The target was a Pcc1-like subunit of the KEOPS complex from an unclassified Methanoregula. The site lay where its N-terminal strand runs beside a helix bearing aliphatic side chains, and the binder was a nanobody. All structures and changes in binding described here were computed, not measured.

Target sequence: MQIEGTISTTHERAGCVADALRPDNLSSMETRAEGDRVITTISGRQVRSVIATVDDYLMNLAIAEDACSVSPHTAGAGRTRPAGKQEPR

Starting nanobody: EVQLVESGGGLVQAGGSLGLSCSASGLTSSSYSMGWYRQAPGKQREFVARIFSIDFLLYADTVKGRFTISRDNAKNTVYLQMNSLKPEDTAVYYCSSEESGDDEYWGQGTLVTVSS

Structure prediction before any mutation:
């Protein structure tokens, strides 16, 4: 049995978010940006696997939104947490 | 503690409709999914439908087009509208809830009987 679903979310920087998500995508997932939306198709053969995949995707989505609000060049260097800021005095 | 309470089960003729509801209390996170499974006599429990905290819905192939899952977040309640019912839909219907992580919660079940 094959289970498929599509998640559509709205973002100001949908292209950035979609690009940030793709490195973490499993082979069961395809992510694209269309306008201000990020669209991800998720598939699987077992409901529990699909649920776990959606849970992981939502966590990665939050991280991708944070990443798309900061410069990659200076963000995250020397930090102990991925979302934190490190400021010199 | 999490508690799930199903209601709406009963006897209905084939071709008829029935609405189920499941009220949840004690959930500690707004990031959760709720859904329905069913178990017919002599069969394994099978998936029916699930709705996530975002607008993402899953249905078993056997119920697509006939069943609709929805939720009211203000009431922590999920609904299953069942239309075009068939005798093979006869089962005990269980509500299930999962928060991010491993914990899954189950109701006691509500019997739906579809007669021809």
């Amino acid at each position: 049995m094959q289970i498929e679903g599509t998640i559509s979310t709205t973002h100001e920087r949908a292209g950035c978010v979609a690009d940030a998500l793709r490195p973490d995508n499993l082979s069961s997932m395809e992510t694209r940006a269309e306008g201000d939306r990020v669209i991800t198709t998720i598939s699987g053969r077992q409901v529990r696997s699909v649920i776990a995949t959606v849970d992981d995707y939502l966590m990665n989505l939050a991280i991708a939104e944070d990443a798309c609000s900061v410069s990659p060049h200076t963000a995250g260097a020397g930090r102990t947490r991925p979302a934190g800021k490190q400021e010199p005095r | 503690e999490v508690q799930l309470v199903e209601s709406g089960g009963g006897l209905v003729q084939a071709g008829g409709s029935l609405g189920l509801s499941c009220s949840a209390s004690g959930l500690t996170s707004s990031s959760y999914s709720m859904g329905w499974y069913r178990q017919a006599p002599g069969k394994q429990r099978e998936f029916v439908a699930r709705i996530f905290s975002i607008d993402f819905l899953l249905y078993a192939d056997t119920v697509k087009g006939r069943f609709t899952i929805s939720r009211d977040n203000a009431k922590n309640t999920v609904y299953l509208q069942m239309n075009s019912l068939k005798p093979e839909d006869t089962a005990v219907y269980y509500c299930s809830s999962e928060e991010s992580g491993d914990d899954e919660y189950w109701g006691q079940g509500t019997l739906v009987t579809v007669s021809s």

Numbering runs sequentially along each chain, without an antibody scheme. At the outset, the nanobody's framework Phe47 and CDR2 residues Arg50, Phe52 and Leu58 rested on the helix, while its Ile54 and Phe56 bridged helix and strand. Each step was made on the best design so far, the current lead, and judged against it.

The first replacement, R50I, left predicted binding essentially unchanged. Arg50 had lain against target Ile51, a plausible partner for isoleucine, but the variant could not be placed reliably on the target, so its contacts were unknown.

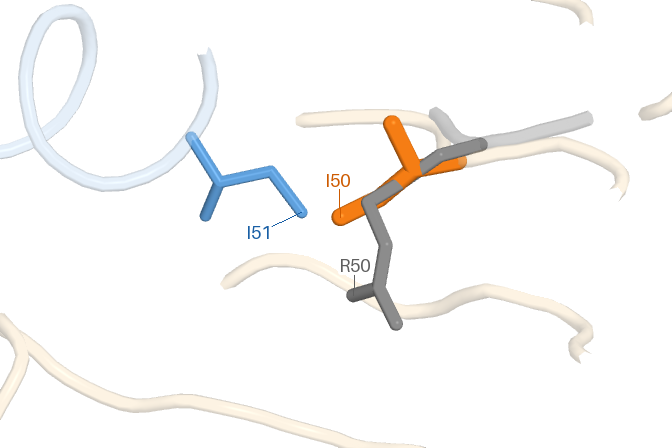
R50I is shown near target Ile51, with the old side chain gray, the new one orange and the target residue blue. Each close-up shows one of several predicted models, with close polar atoms joined by dashes; some don't hold up in repeat predictions, and the text doesn't count them.

R50P, at the same position, reduced predicted binding. Again the model settled on no dependable arrangement. Since isoleucine had been tolerated, the cost may have come from proline's constrained backbone and missing amide hydrogen more than from losing arginine.

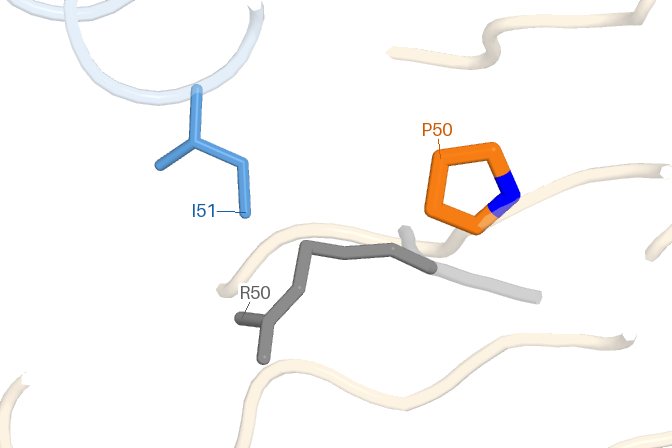
R50P is shown beside target Ile51.

With E98Q in CDR3, predicted binding stayed about the same. Glu98 had sat close to the like-charged target Asp55, and neutral glutamine only grazed that residue and Ile51. Any relief of repulsion may have been offset as binder Leu58 lost contact with target Val50. The starting design remained the current lead.

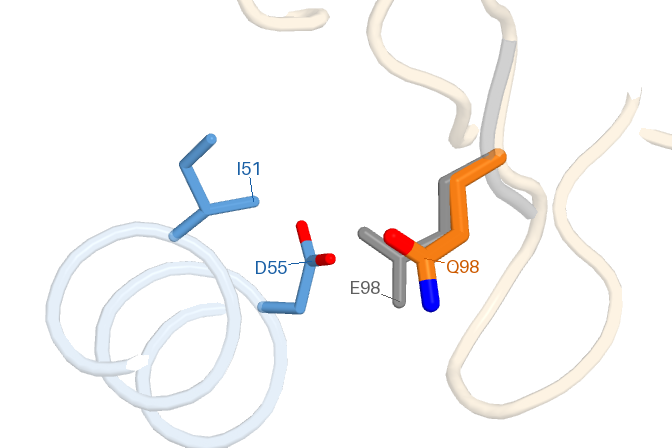
E98Q is shown with target Ile51 and Asp55, the old binder superimposed on the new pose.

Together, F52Y and L57T in CDR2 improved predicted binding. Phe52 had touched target Ile51 and Val54, and tyrosine kept only Val54. Leu57 had lacked a steady partner, whereas threonine, which favors strands, brushed target Glu4, Gly5 and Thr6. The nanobody shifted, bringing its Phe47 onto target Ile3, its Ala60 onto Met1 and its Tyr59 into a backbone hydrogen bond with Glu4. Closer engagement of the strand probably helped, though neither replacement could be credited alone. Both were carried forward.

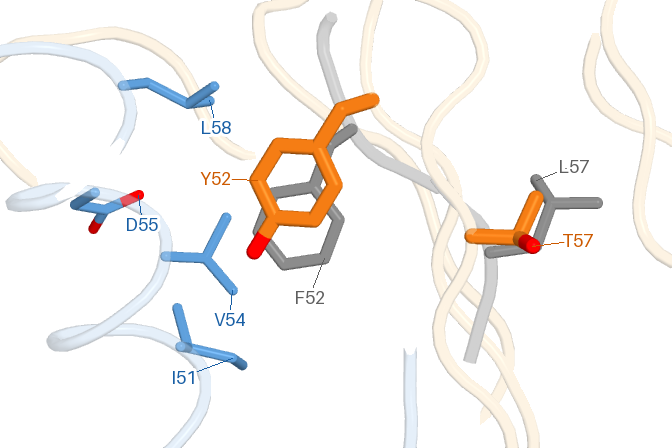
F52Y and L57T are shown with target Ile51, Val54, Asp55 and Leu58.

Predicted binding improved again with L58M. The binder's leucine had contacted target Ile3, Val50 and Val54; after another shift, methionine reached Ile3, Gly5, Val47, Val50 and Ile51. Its longer, flexible chain seemed better suited to the hydrophobic seam between strand and helix, and this variant became the current lead.

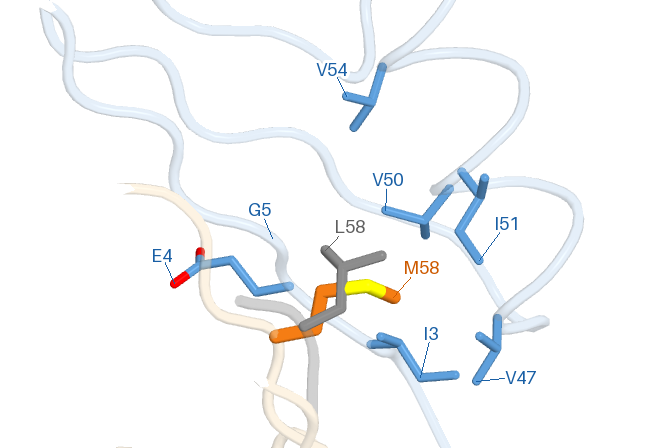
L58M is shown among target Ile3, Glu4, Gly5, Val47, Val50, Ile51 and Val54.

Pairing F56Q with Y59L sharply reduced predicted binding. Phe56 had covered target Ile7 and Val54, and Tyr59 had bonded to the Glu4 backbone, but the variant had no trustworthy placement. Putting a polar amide on that greasy patch was a likely cause, although the step did not separate the two replacements.

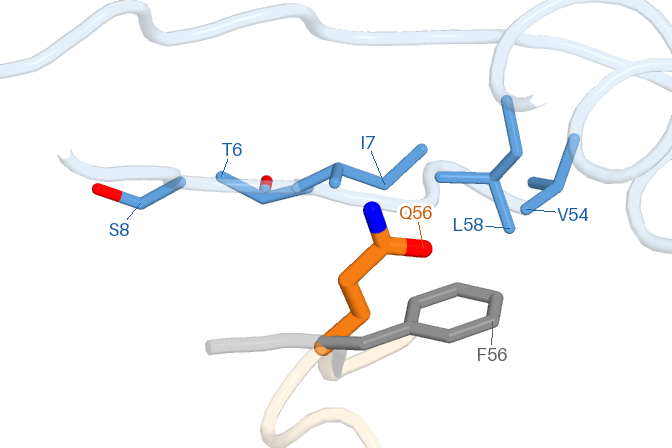
F56Q is shown with target Thr6, Ile7, Ser8, Val54 and Leu58, the variant superimposed on the earlier pose.

Y52F with Y59M also greatly reduced predicted binding. Tyr52 had by now moved onto target Ile51, and phenylalanine added Val54, while Met59 lost the backbone bond to Glu4. In the shifted complex, binder Arg50 gained target Ile51 and binder Ile54 gained target Ile7 and Leu58, but the nanobody's Phe47 left Ile3 and its Asp55 left Ser8. Extra packing, mostly on the helix, apparently could not make up for a loosened hold on the strand.

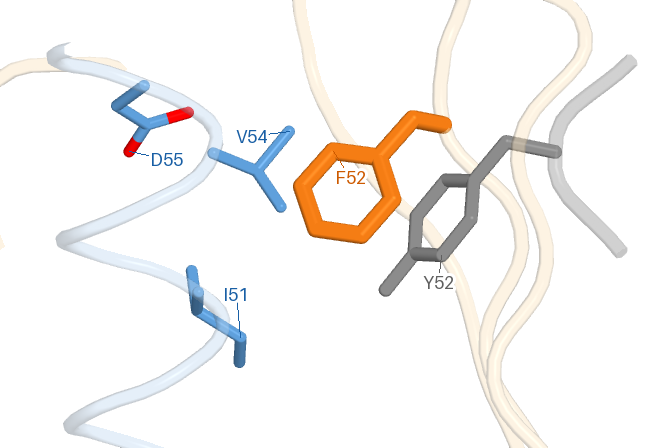
Y52F is shown with target Ile51, Val54 and Asp55.

The next step combined D55P and T57E, and predicted binding was much reduced. Binder Asp55 had nestled against target Ser8, bonded to its backbone and formed a salt bridge with Arg37, while Thr57 had paired with the backbone of target Thr6. Both new residues merely skimmed the strand. Binder Phe56 gained target Gly5, but Met58 lost Val47. Proline lacks both the charge and the amide hydrogen of aspartate and may have disrupted the pairing, though glutamate could have contributed.

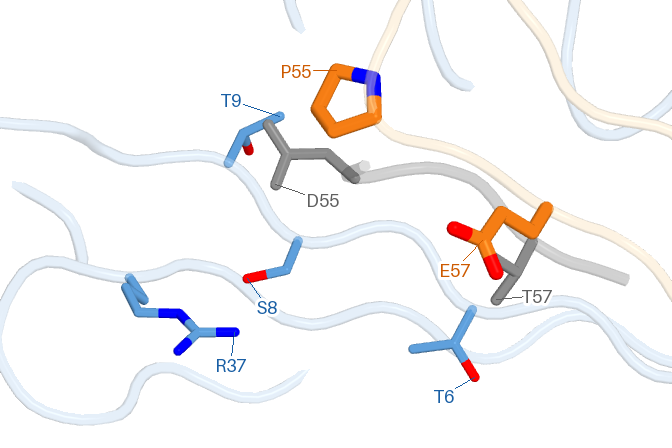
D55P and T57E are shown with target Thr6, Ser8, Thr9 and Arg37.

Y59K made no appreciable difference to predicted binding. Lysine preserved the backbone bond to target Glu4 but showed no salt bridge with it, despite the opposite charge. Binder Asp61 lost a hydrogen bond to the backbone of target Gln2, and the replacement was not kept.

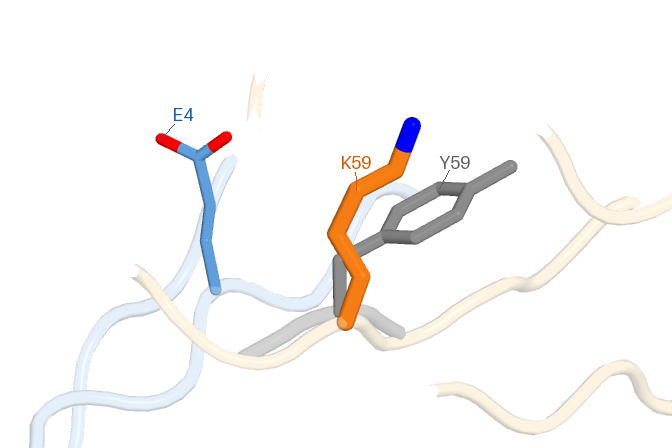
Y59K is shown beside target Glu4.

Y59N reduced predicted binding. Like lysine, asparagine kept the bond to target Glu4 while binder Asp61 lost its bond to Gln2, so the contacts did not explain the difference. Asparagine's low preference for strand conformations was one possibility.

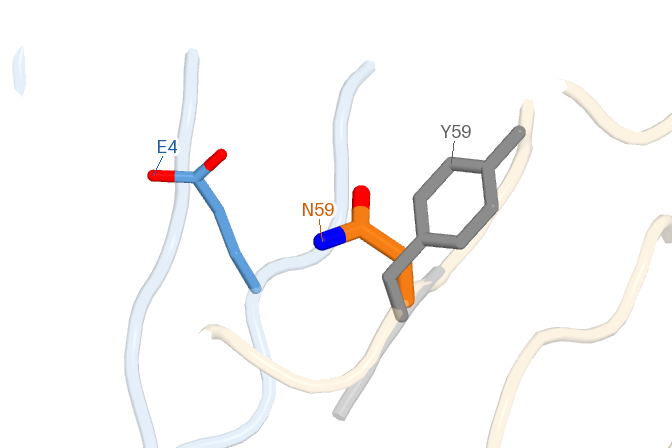
Y59N is shown beside target Glu4.

With Y59I, predicted binding improved, giving a new current lead. The backbone bond to target Glu4 persisted, and as the nanobody shifted, contact with target Gly5 passed from its Met58 to its Phe56. Beta-branched isoleucine may have steadied the extended backbone, which would fit the poorer result with asparagine, although strand preference alone would not explain lysine matching tyrosine.

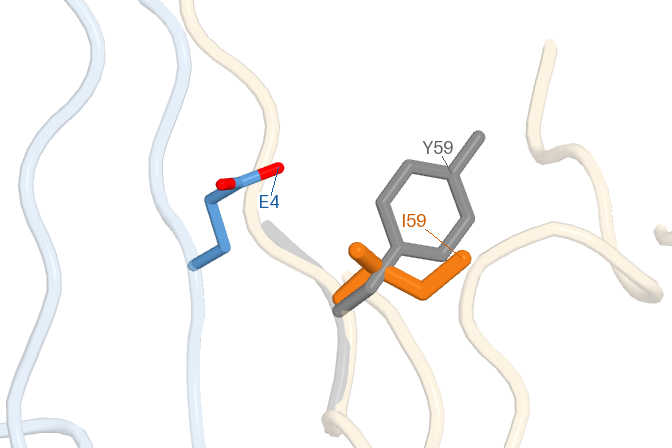
Y59I is shown with target Glu4, the old binder superimposed on the new pose.

The replacement D55L reduced predicted binding. Leucine retained both the packing and the backbone bond at target Ser8, but not the salt bridge to Arg37. The pose moved, with binder Tyr52 gaining target Ile51 and Met58 taking Gly5 back from Phe56. The missing charge pair was the simplest explanation.

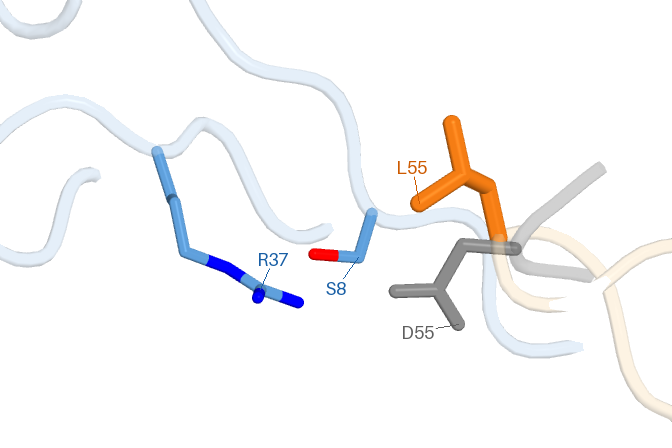
D55L is shown with target Ser8 and Arg37.

When S53T and F56R were made together, predicted binding was severely reduced. Ser53 had had no stable contact, whereas Phe56 had rested on target Gly5, Ile7 and Val54. The variant could not be positioned with confidence. A charged group would suit that patch poorly, echoing the glutamine result, but once more position 56 had not changed alone.

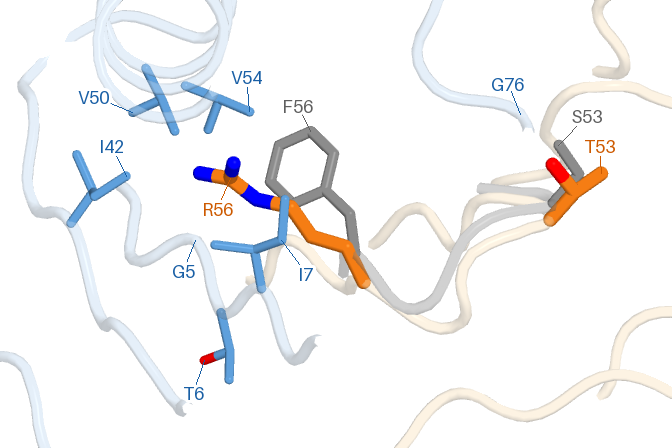
S53T and F56R are shown with target residues including Gly5, Ile7 and Val54, the variant superimposed on the earlier pose.

S29E in CDR1 and S53N in CDR2 jointly improved predicted binding, and both entered the current lead. Neither serine had held the target steadily. Afterward, Glu29 only brushed target Gln86 in the C-terminal tail, and Asn53 still had no regular partner. The pose shifted, but the contacts gave no clear reason for the gain and singled out neither replacement.

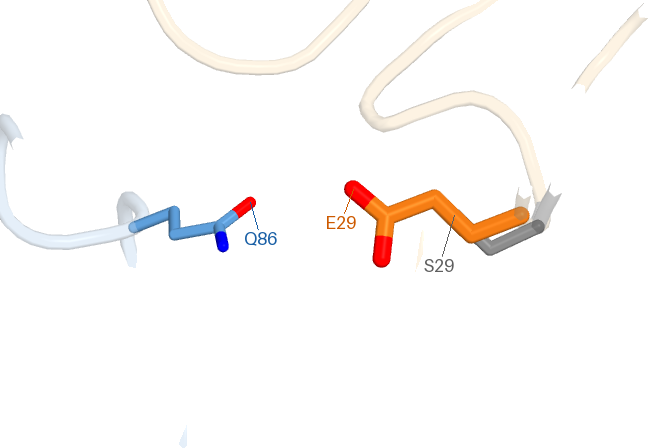
S29E is shown with target Gln86, the old binder superimposed on the new pose.

Predicted binding was reduced by D55W. Tryptophan kept the backbone bond to target Ser8 and reached target Ile7 and Leu58, but the Arg37 salt bridge disappeared and binder Phe56 lost Gly5 and Ile7. The bulky indole seemed to compete with its neighbor for the same surface.

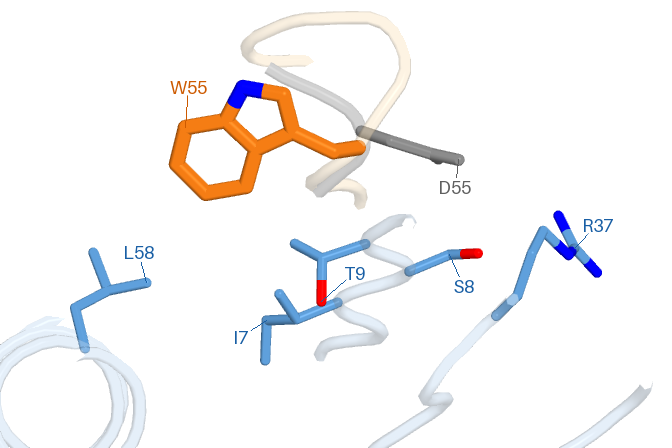
D55W is shown with target Ile7, Ser8, Thr9, Arg37 and Leu58.

Combining D55W with S100D in CDR3 strongly reduced predicted binding. Here tryptophan retained only the backbone bond to target Ser8, and Asp100 lost serine's light touch on target Gln86. The nanobody shifted, bringing its Tyr52 onto target Ile51. The larger loss than with D55W alone suggested an added cost from Asp100, at least alongside tryptophan.

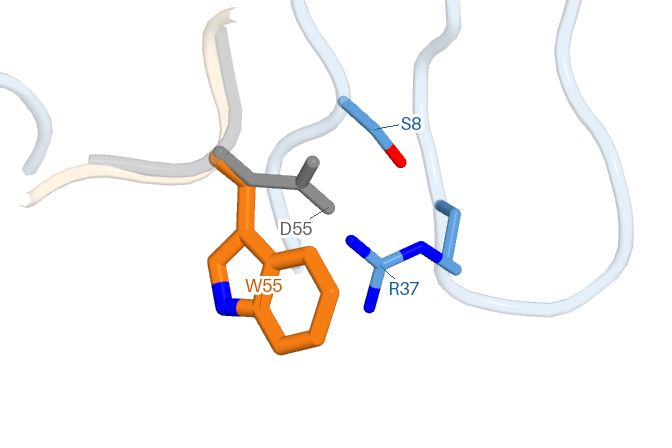
D55W is shown with target Ser8 and Arg37.

G101I, also in CDR3, left predicted binding greatly reduced. Neither residue made steady contact with the target, so the interface offered no explanation. The loop may have needed glycine's small size or backbone freedom.

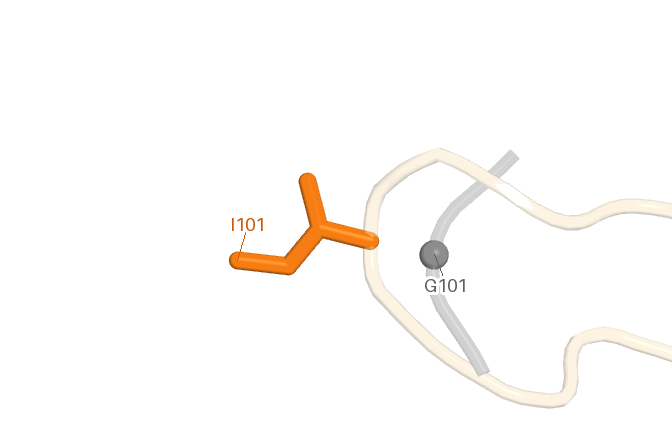
G101I is shown with no target residue near enough to draw.

The best design overall therefore carried S29E, F52Y, S53N, L57T, L58M and Y59I. Its predicted binding was greatly improved over the start, and its interface was modelled with confidence.

Final nanobody: EVQLVESGGGLVQAGGSLGLSCSASGLTESSYSMGWYRQAPGKQREFVARIYNIDFTMIADTVKGRFTISRDNAKNTVYLQMNSLKPEDTAVYYCSSEESGDDEYWGQGTLVTVSS

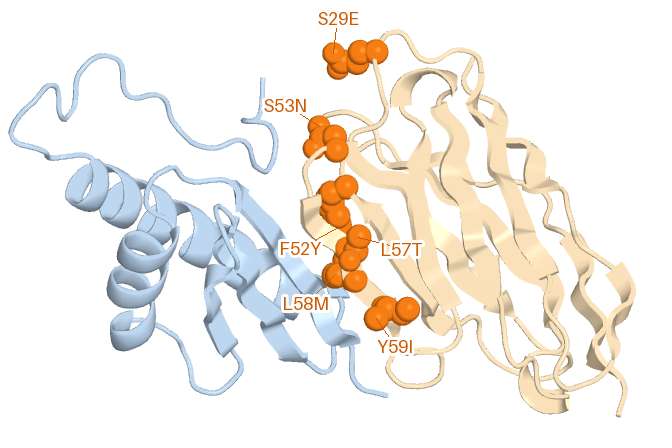
The whole final complex is shown with the target pale blue, the binder pale orange and the side chains that differ from the start as orange spheres.

Against this target, the predictions favored a binder that paired along the N-terminal strand, with backbone hydrogen bonds from its Asp55, Thr57, Ile59 and Asp61 to target Ser8, Thr6, Glu4 and Gln2, respectively. Beta-branched residues at 57 and 59 suited that arrangement, though only 59 was tested alone. Hydrophobic side chains covered the seam between strand and helix: phenylalanine at binder positions 47 and 56, and methionine at 58. Salt bridges flanked them, from binder Asp55 to target Arg37 and binder Lys64 to target Glu4, while binder Ala60 and Tyr32 met target Met1 and Lys85.

The predictions disfavored trading the binder's Asp55 for a hydrophobic residue, and placing proline at 50, asparagine at 59 or isoleucine at 101. On the less direct evidence of paired replacements, they also argued against polar or charged side chains at 56, aspartate at 100, and extra helix contact gained at the expense of strand pairing.